# Side-chain replacements in a minibinder for holo-[acyl-carrier-protein] synthase

The target is a bacterial holo-[acyl-carrier-protein] synthase.

Target sequence: MILGIGVDLVNIPRIERIIKKWGDKFKKRAFSESEIEYSEGYNRSYEHFAANFAVKEAFFKALGKGFKGNMRIHDVEVLRDENGKPYINLHGKAKRSTELLGVNSIHTSISHDVEYSVAVVILER

Starting binder, the first template: QKEIEKLEIISQSPNNEPLVFLTAIIQVDGKLDVYVDAVDATGKTDEEIEKEFEKQINEVVNQ

The two are predicted to dock like this:
């Protein structure tokens, strides 16, 4: 049973501007070390930062009324499996809330085009 | 010193209408956070929703 769906669109130039303006202060608050290392391994790093950020926002949208104000954007960690497929690793209040909601599977997918990264998140019981 | 940059006002989850989400960068005295919150948009204009988010941000900034 699908408990929630979220979709989010992130402007890549906007993420680039934010990262250039705020530097490591923003990166370290929004992303894990693993996410930073992954994204900076590419010449087009801002595309990957934008994609991960889109997944995090899509996750909160998928939670809907399960969202709690003390959750943090970095509680949603976006990793890649051995085939390069994105998956979500949850921490803190985000992890606890999904467990309490009975979420058994979390699915995500990412696409990019020119100026945008798009992400979808599905919460499944 | 405080600085606030709204990253996105995100209307609705498909299954949780009428929630609206905000993601914002908030910096107070050199300490930065990436803030996420949600507002019930039932019966509210876009301006009312934005003012409600401003109120919530001010509470975080002034705590």
């Amino acid at each position: 049973m699908i408990l929630g769906i979220g979709v989010d669109l992130v402007n890549i130039p906007r993420i680039e501007r934010i990262i250039k303006k705020w530097g490591d202060k923003f990166k370290k608050r929004a992303f894990s070390e693993s996410e930073i290392e992954y994204s900076e391994g590419y010449n087009r790093s801002y595309e990957h930062f934008a994609a991960n950020f889109a997944v995090k926002e899509a996750f909160f949208k998928a939670l809907g009324k399960g969202f709690k104000g003390n959750m943090r954007i970095h509680d949603v960690e976006v990793l890649r499996d051995e085939n390069g497929k994105p998956y979500i690793n949850l921490h803190g209040k985000a992890k606890r809330s999904t467990e309490l909601l009975g979420v058994n599977s979390i699915h995500t997918s990412i696409s990019h085009d020119v100026e945008y990264s798009v992400a979808v998140v599905i919460l499944e019981r | 010193q405080k600085e606030i940059e709204k990253l996105e006002i995100i209307s609705q989850s498909p299954n949780n209408e009428p929630l609206v989400f905000l993601t914002a960068i908030i910096q107070v005295d050199g300490k930065l956070d990436v803030y996420v919150d949600a507002v019930d948009a039932t019966g509210k204009t876009d301006e009312e929703i934005e003012k409600e988010f401003e109120k919530q941000i001010n509470e975080v900034v002034n705590q």

However plausible, all structures and binding effects described here are computed predictions, not measurements.

## 1. E8L

The binder replacement E8L is predicted to be deleterious. The glutamate, in strand 1, lies near the target's acidic D8 and E57, so removing its charge might seem helpful. Yet the mutant cannot be placed reliably on the target, and the contacts do not explain why.

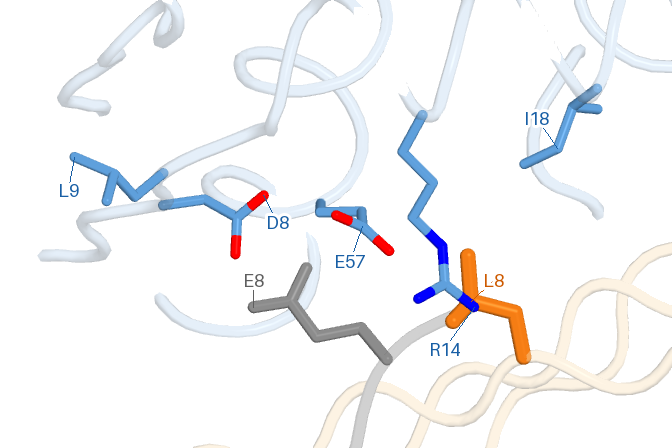
E8L overlaid on the template's pose near target D8, R14 and E57, with the old side chain gray, the new one orange and target residues blue. Dashes in these pictures mark polar contacts in a single prediction; a bond that most other predictions lack is treated as absent in the text.

## 2. E3K

E3K is predicted to be beneficial, and this mutant becomes the template. The loop residue gives up a salt bridge to target K21 and contact with target W22, and the pose shifts. Binder E5 and L7 lose polar contacts, but E8 takes over the bonds to K21 and W22, while binder K6 settles against W22. Since the new lysine has no steady partner, the gain probably comes from this rearrangement.

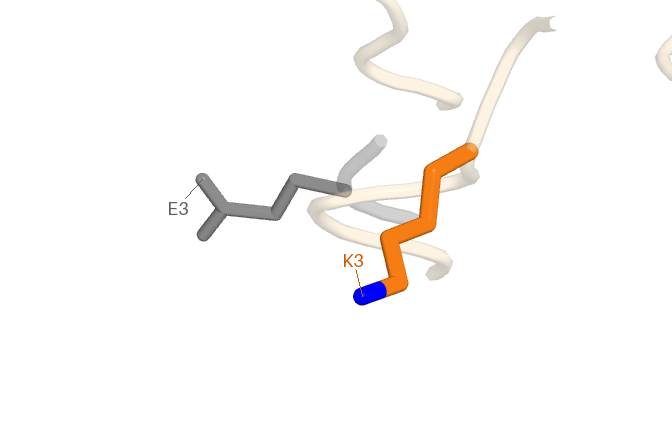
E3K, with the old binder overlaid on the new pose and no target residue near enough to draw.

## 3. D33K

Reversing a charge with D33K is predicted to be strongly deleterious. The aspartate in strand 3 forms a salt bridge with target R72, whereas the mutant has no dependable pose. A lysine would remove that attraction and probably repel the arginine.

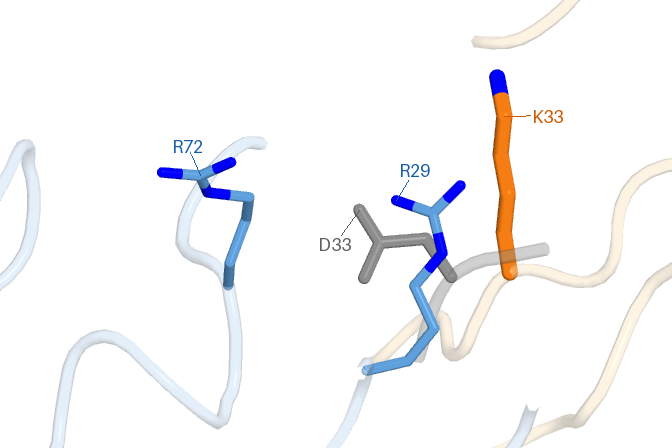
D33K beside target R29 and R72.

## 4. V34Q

A strongly deleterious effect is predicted for V34Q. This strand 3 valine nestles among target F26, R29 and I73, and its backbone hydrogen-bonds to that of I73. The mutant's placement is uncertain, plausibly because a longer, polar side chain suits this largely nonpolar pocket poorly.

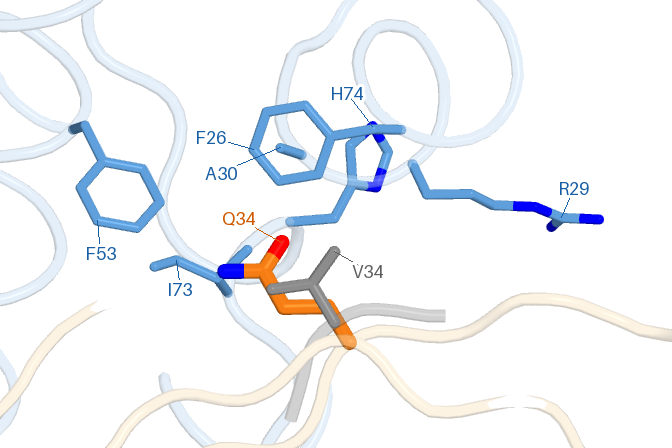
V34Q overlaid on the template's pose among target F26, R29, A30 and I73.

## 5. S11Y

In strand 1, S11Y is predicted to be deleterious. Serine hydrogen-bonds to target E57, while tyrosine merely rests against it. Other contacts disappear too, including the hydrogen bonds from binder S13 to target K61 and from binder V34 to target I73, suggesting that the bulky ring disturbs the binder's seating.

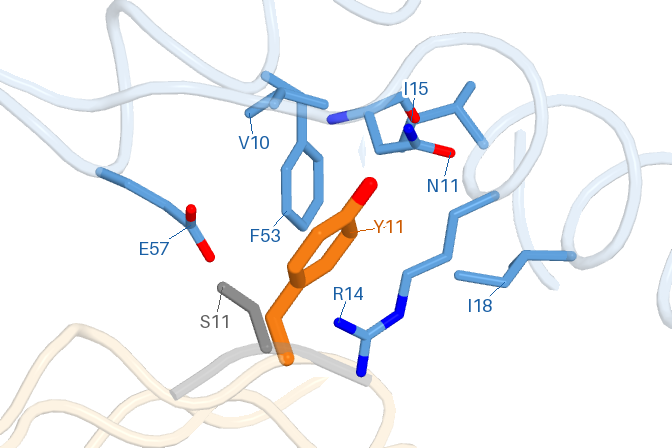
S11Y near target R14, F53 and E57.

## 6. Y35M

Y35M is predicted to be neutral, and the template keeps its tyrosine. This strand 3 residue touches target N70 and R72 and hydrogen-bonds to the latter. Methionine retains only the packing against R72, which suggests that the hydrogen bond is dispensable.

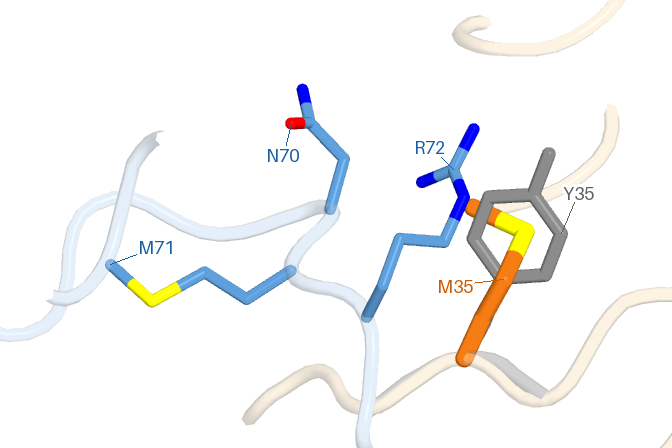
Y35M beside target N70, M71 and R72.

## 7. T42K and V60I

Together, T42K and V60I are predicted to be beneficial, and both enter the template. Loop position 42 has no lasting target contact in either form, and position 60, in the binder's helix, meets target N70 in both. Binder V36 gains contact with target M71, perhaps reflecting a closer fit, but neither replacement can be credited alone.

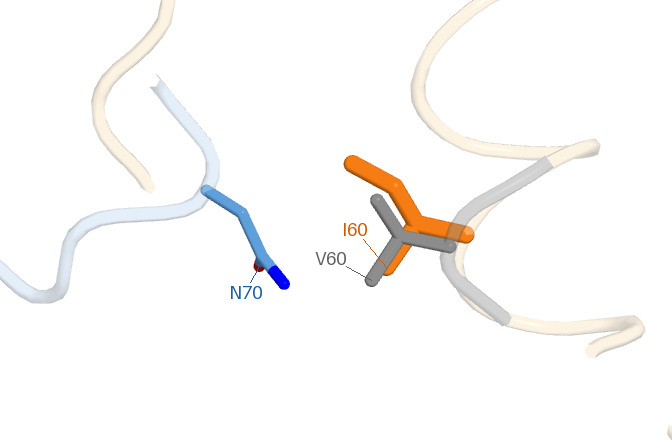
V60I beside target N70.

## 8. N15S and V34G

The mutant combining N15S and V34G is predicted to be deleterious. Loop residue 15 loses its hydrogen bond to the backbone of target K61. Glycine at 34 preserves the backbone bond to target I73 but has no side chain to lay against F26, R29, A30 and I73. The emptied pocket is a likely cost, although either replacement could contribute.

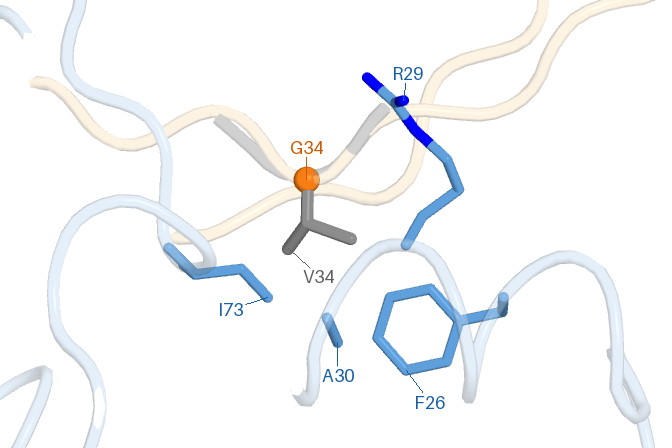
V34G among target F26, R29, A30 and I73.

## 9. Y35W

The prediction for Y35W is neutral, leaving the template unchanged. Tryptophan spreads across target N70, M71 and R72 but lacks tyrosine's hydrogen bond to R72. As with methionine, packing against that arginine appears sufficient.

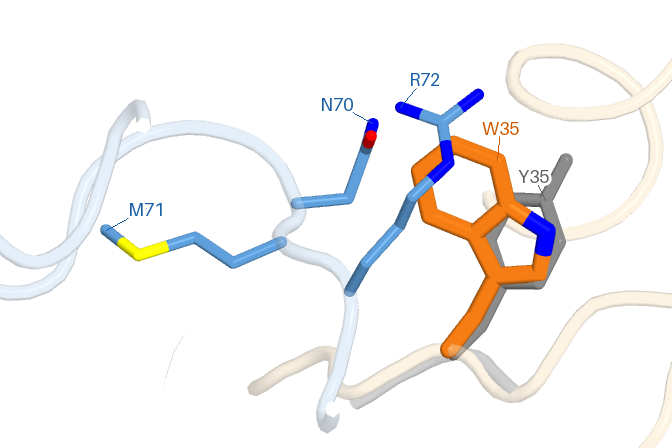
Y35W alongside target N70, M71 and R72.

## 10. E8W and D33Q

Pairing E8W with D33Q is predicted to be strongly deleterious. In the template, E8 forms a salt bridge with target K21, while D33 pairs with target R29 and R72 and hydrogen-bonds to H74. No convincing pose emerges for the mutant. Losing charge complementarity is a reasonable explanation, though the two effects cannot be separated.

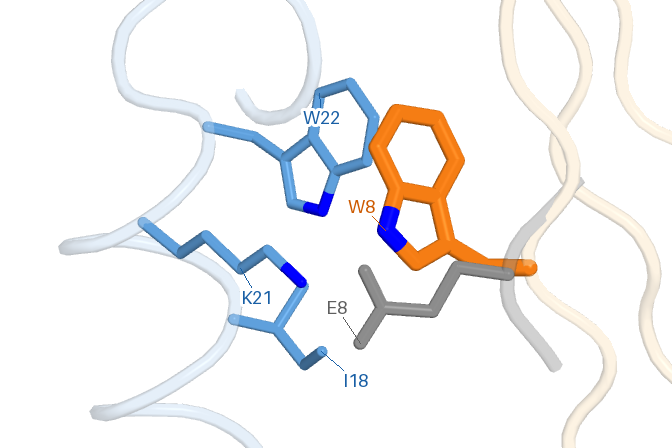
E8W overlaid on the template's pose near target I18, K21 and W22.

## 11. E8D and I10V

E8D and I10V, two shortenings in strand 1, are jointly predicted to be strongly deleterious. Aspartate keeps the bonds to target K21 and W22 but no longer lies against K21. Valine still meets target I18, F26 and F53, yet the backbone hydrogen bond to target R14 is gone. Binder V34 and V36 also lose their backbone pairing with target I73 and M71, so small changes may loosen distant parts of the interface.

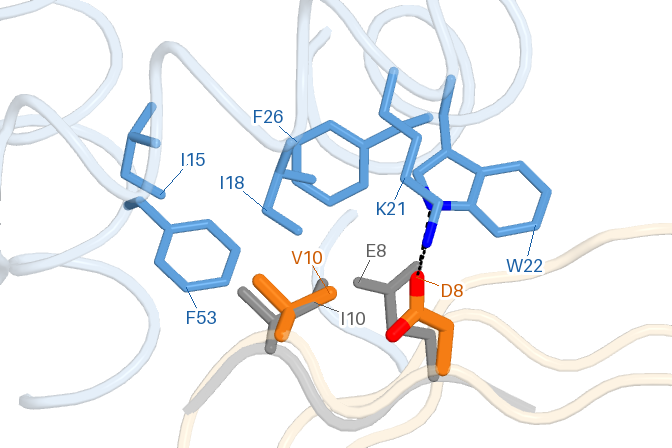
E8D and I10V with target I18, K21, W22, F26 and F53.

## 12. P18D

P18D is predicted to be beneficial and is carried into the template. Neither residue at this loop position touches the target consistently, and binder V36 loses its packing against target M71, so the contacts leave the gain unexplained. Altered loop flexibility or charge might play a part.

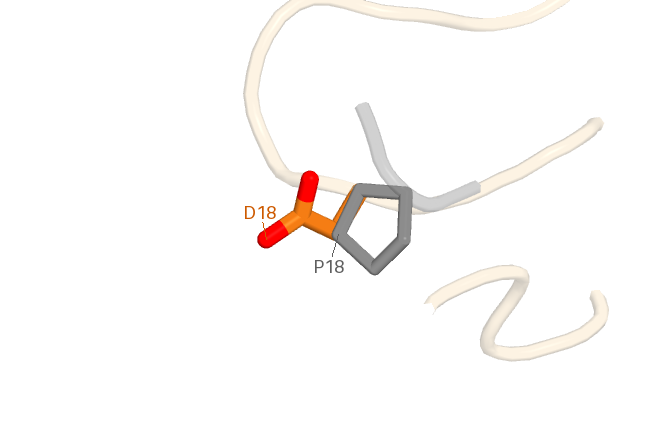
P18D, with no target residue close enough to show.

## 13. Y35Q

For Y35Q, the predicted effect is strongly deleterious. Tyrosine lies against target R72 and hydrogen-bonds to it, whereas glutamine only grazes target N70, M71 and R72. Given that methionine and tryptophan are tolerated, the position seems to need a sizeable nonpolar surface against the arginine.

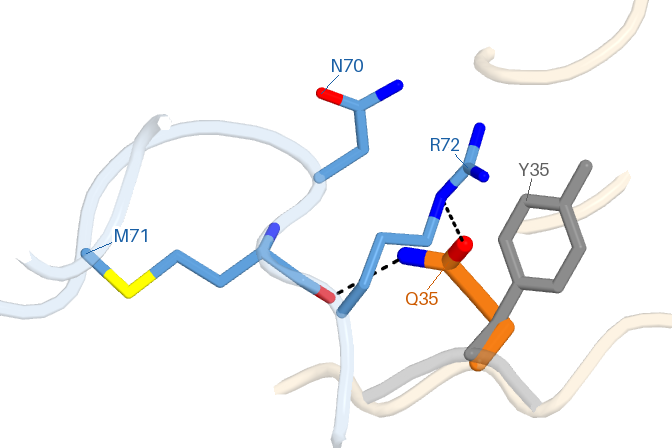
Y35Q next to target N70, M71 and R72.

## 14. F21S

In strand 2, F21S is predicted to be neutral and is not retained. Phenylalanine covers target F60, K61, G64 and F67, while serine just brushes K61. Binder L32 also loses contact with target R29. The contacts do not reveal why so much packing can be spared.

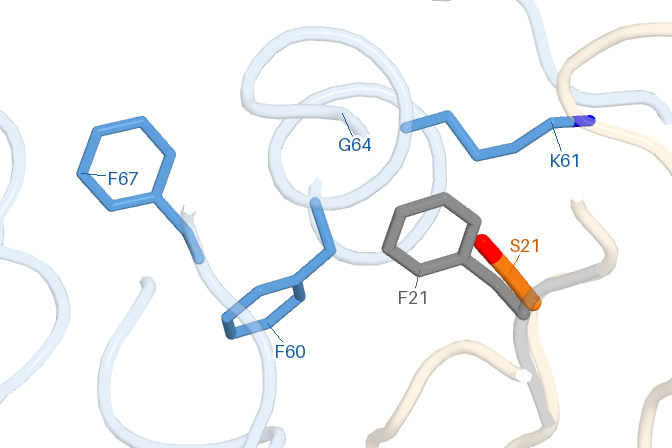
F21S facing target F60, K61, G64 and F67.

## 15. I25T

The replacement I25T is predicted to be strongly deleterious. Both side chains reach from strand 2 to target W22 and F26, but the smaller, more polar threonine presumably complements these rings less well. Packing also lapses between binder E8 and target W22, and between binder V34 and target A30.

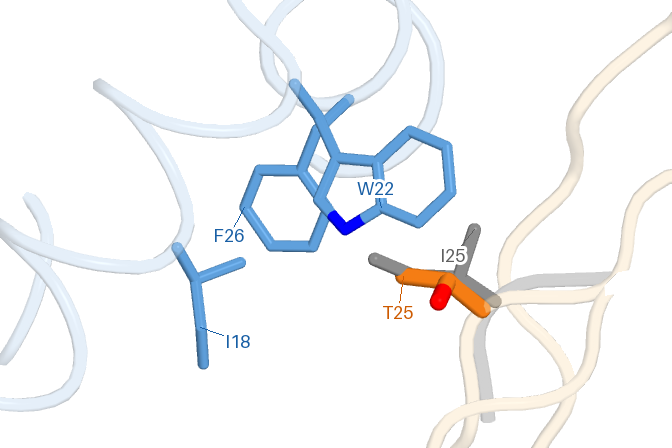
I25T beside target I18, W22 and F26.

## 16. T23L

T23L is predicted to have a strongly deleterious effect. The strand 2 threonine touches target F53 and hydrogen-bonds to target E57, while the mutant lacks a trustworthy pose. Leucine cannot supply that bond and may crowd the site.

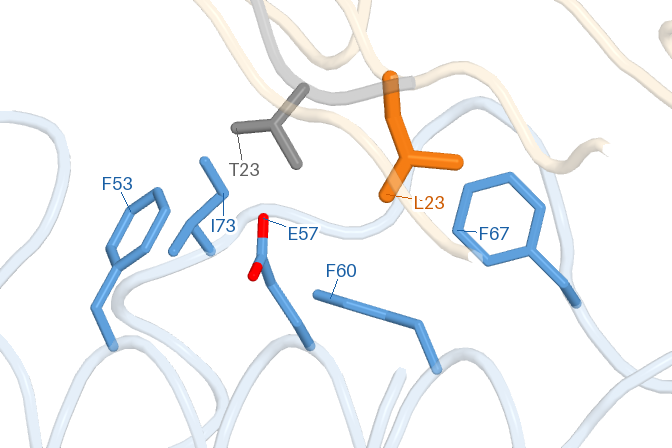
T23L overlaid on the template's pose near target F53, E57 and F60.

## 17. E8R and L32F

Combined, E8R and L32F are predicted to be strongly deleterious. Arginine turns the salt bridge with target K21 into a meeting of like charges and loses the contacts with target W22. In strand 3, phenylalanine keeps leucine's contacts with target W22 and K25 but not R29. Repulsion is a plausible cause, though L32F may share responsibility.

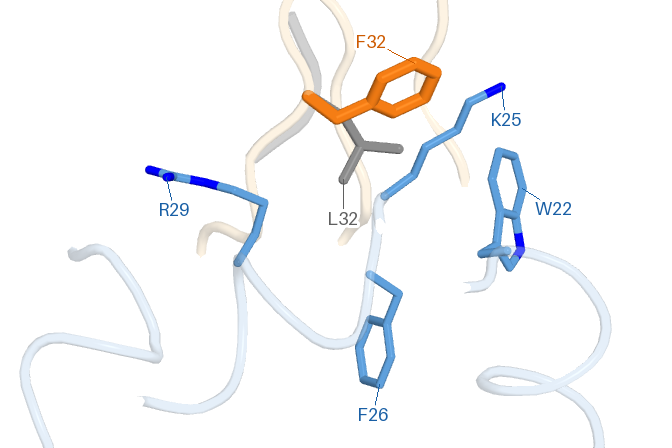
L32F among target W22, K25, F26 and R29.

## The resulting design and the target's preferences

The best design carries E3K, P18D, T42K and V60I, and is predicted to be a large improvement on the start.

Final sequence: QKKIEKLEIISQSPNNEDLVFLTAIIQVDGKLDVYVDAVDAKGKTDEEIEKEFEKQINEIVNQ

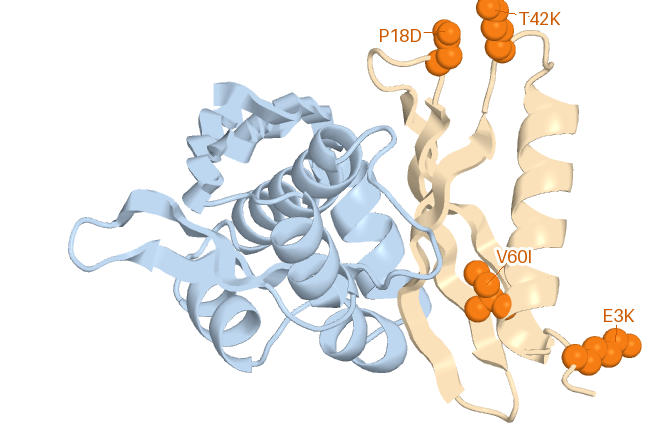
The final complex, with the target pale blue, the binder pale orange and side chains that differ from the start as orange spheres.

The predictions favor a nonpolar binder face flanked by acidic residues. Aliphatic side chains at binder I25 and V34 suit the target surface around W22, F26 and I73. Binder E8 complements target K21, and binder D33 complements target R29 and R72, although the evidence for E8 in this pose, as for I10 and L32, comes from paired replacements. Small hydroxyl-bearing residues at binder 11 and 23 serve target E57. Binder position 35 accepts tyrosine, methionine or tryptophan against target R72, while F21 appears less important than its contacts suggest.

The predictions disfavor positive charge facing the target's basic residues, polar replacements at binder 25, 34 and 35, and added bulk at 11 and 23. The favorable replacements lie at or beyond the edge of the interface and leave these central side chains intact.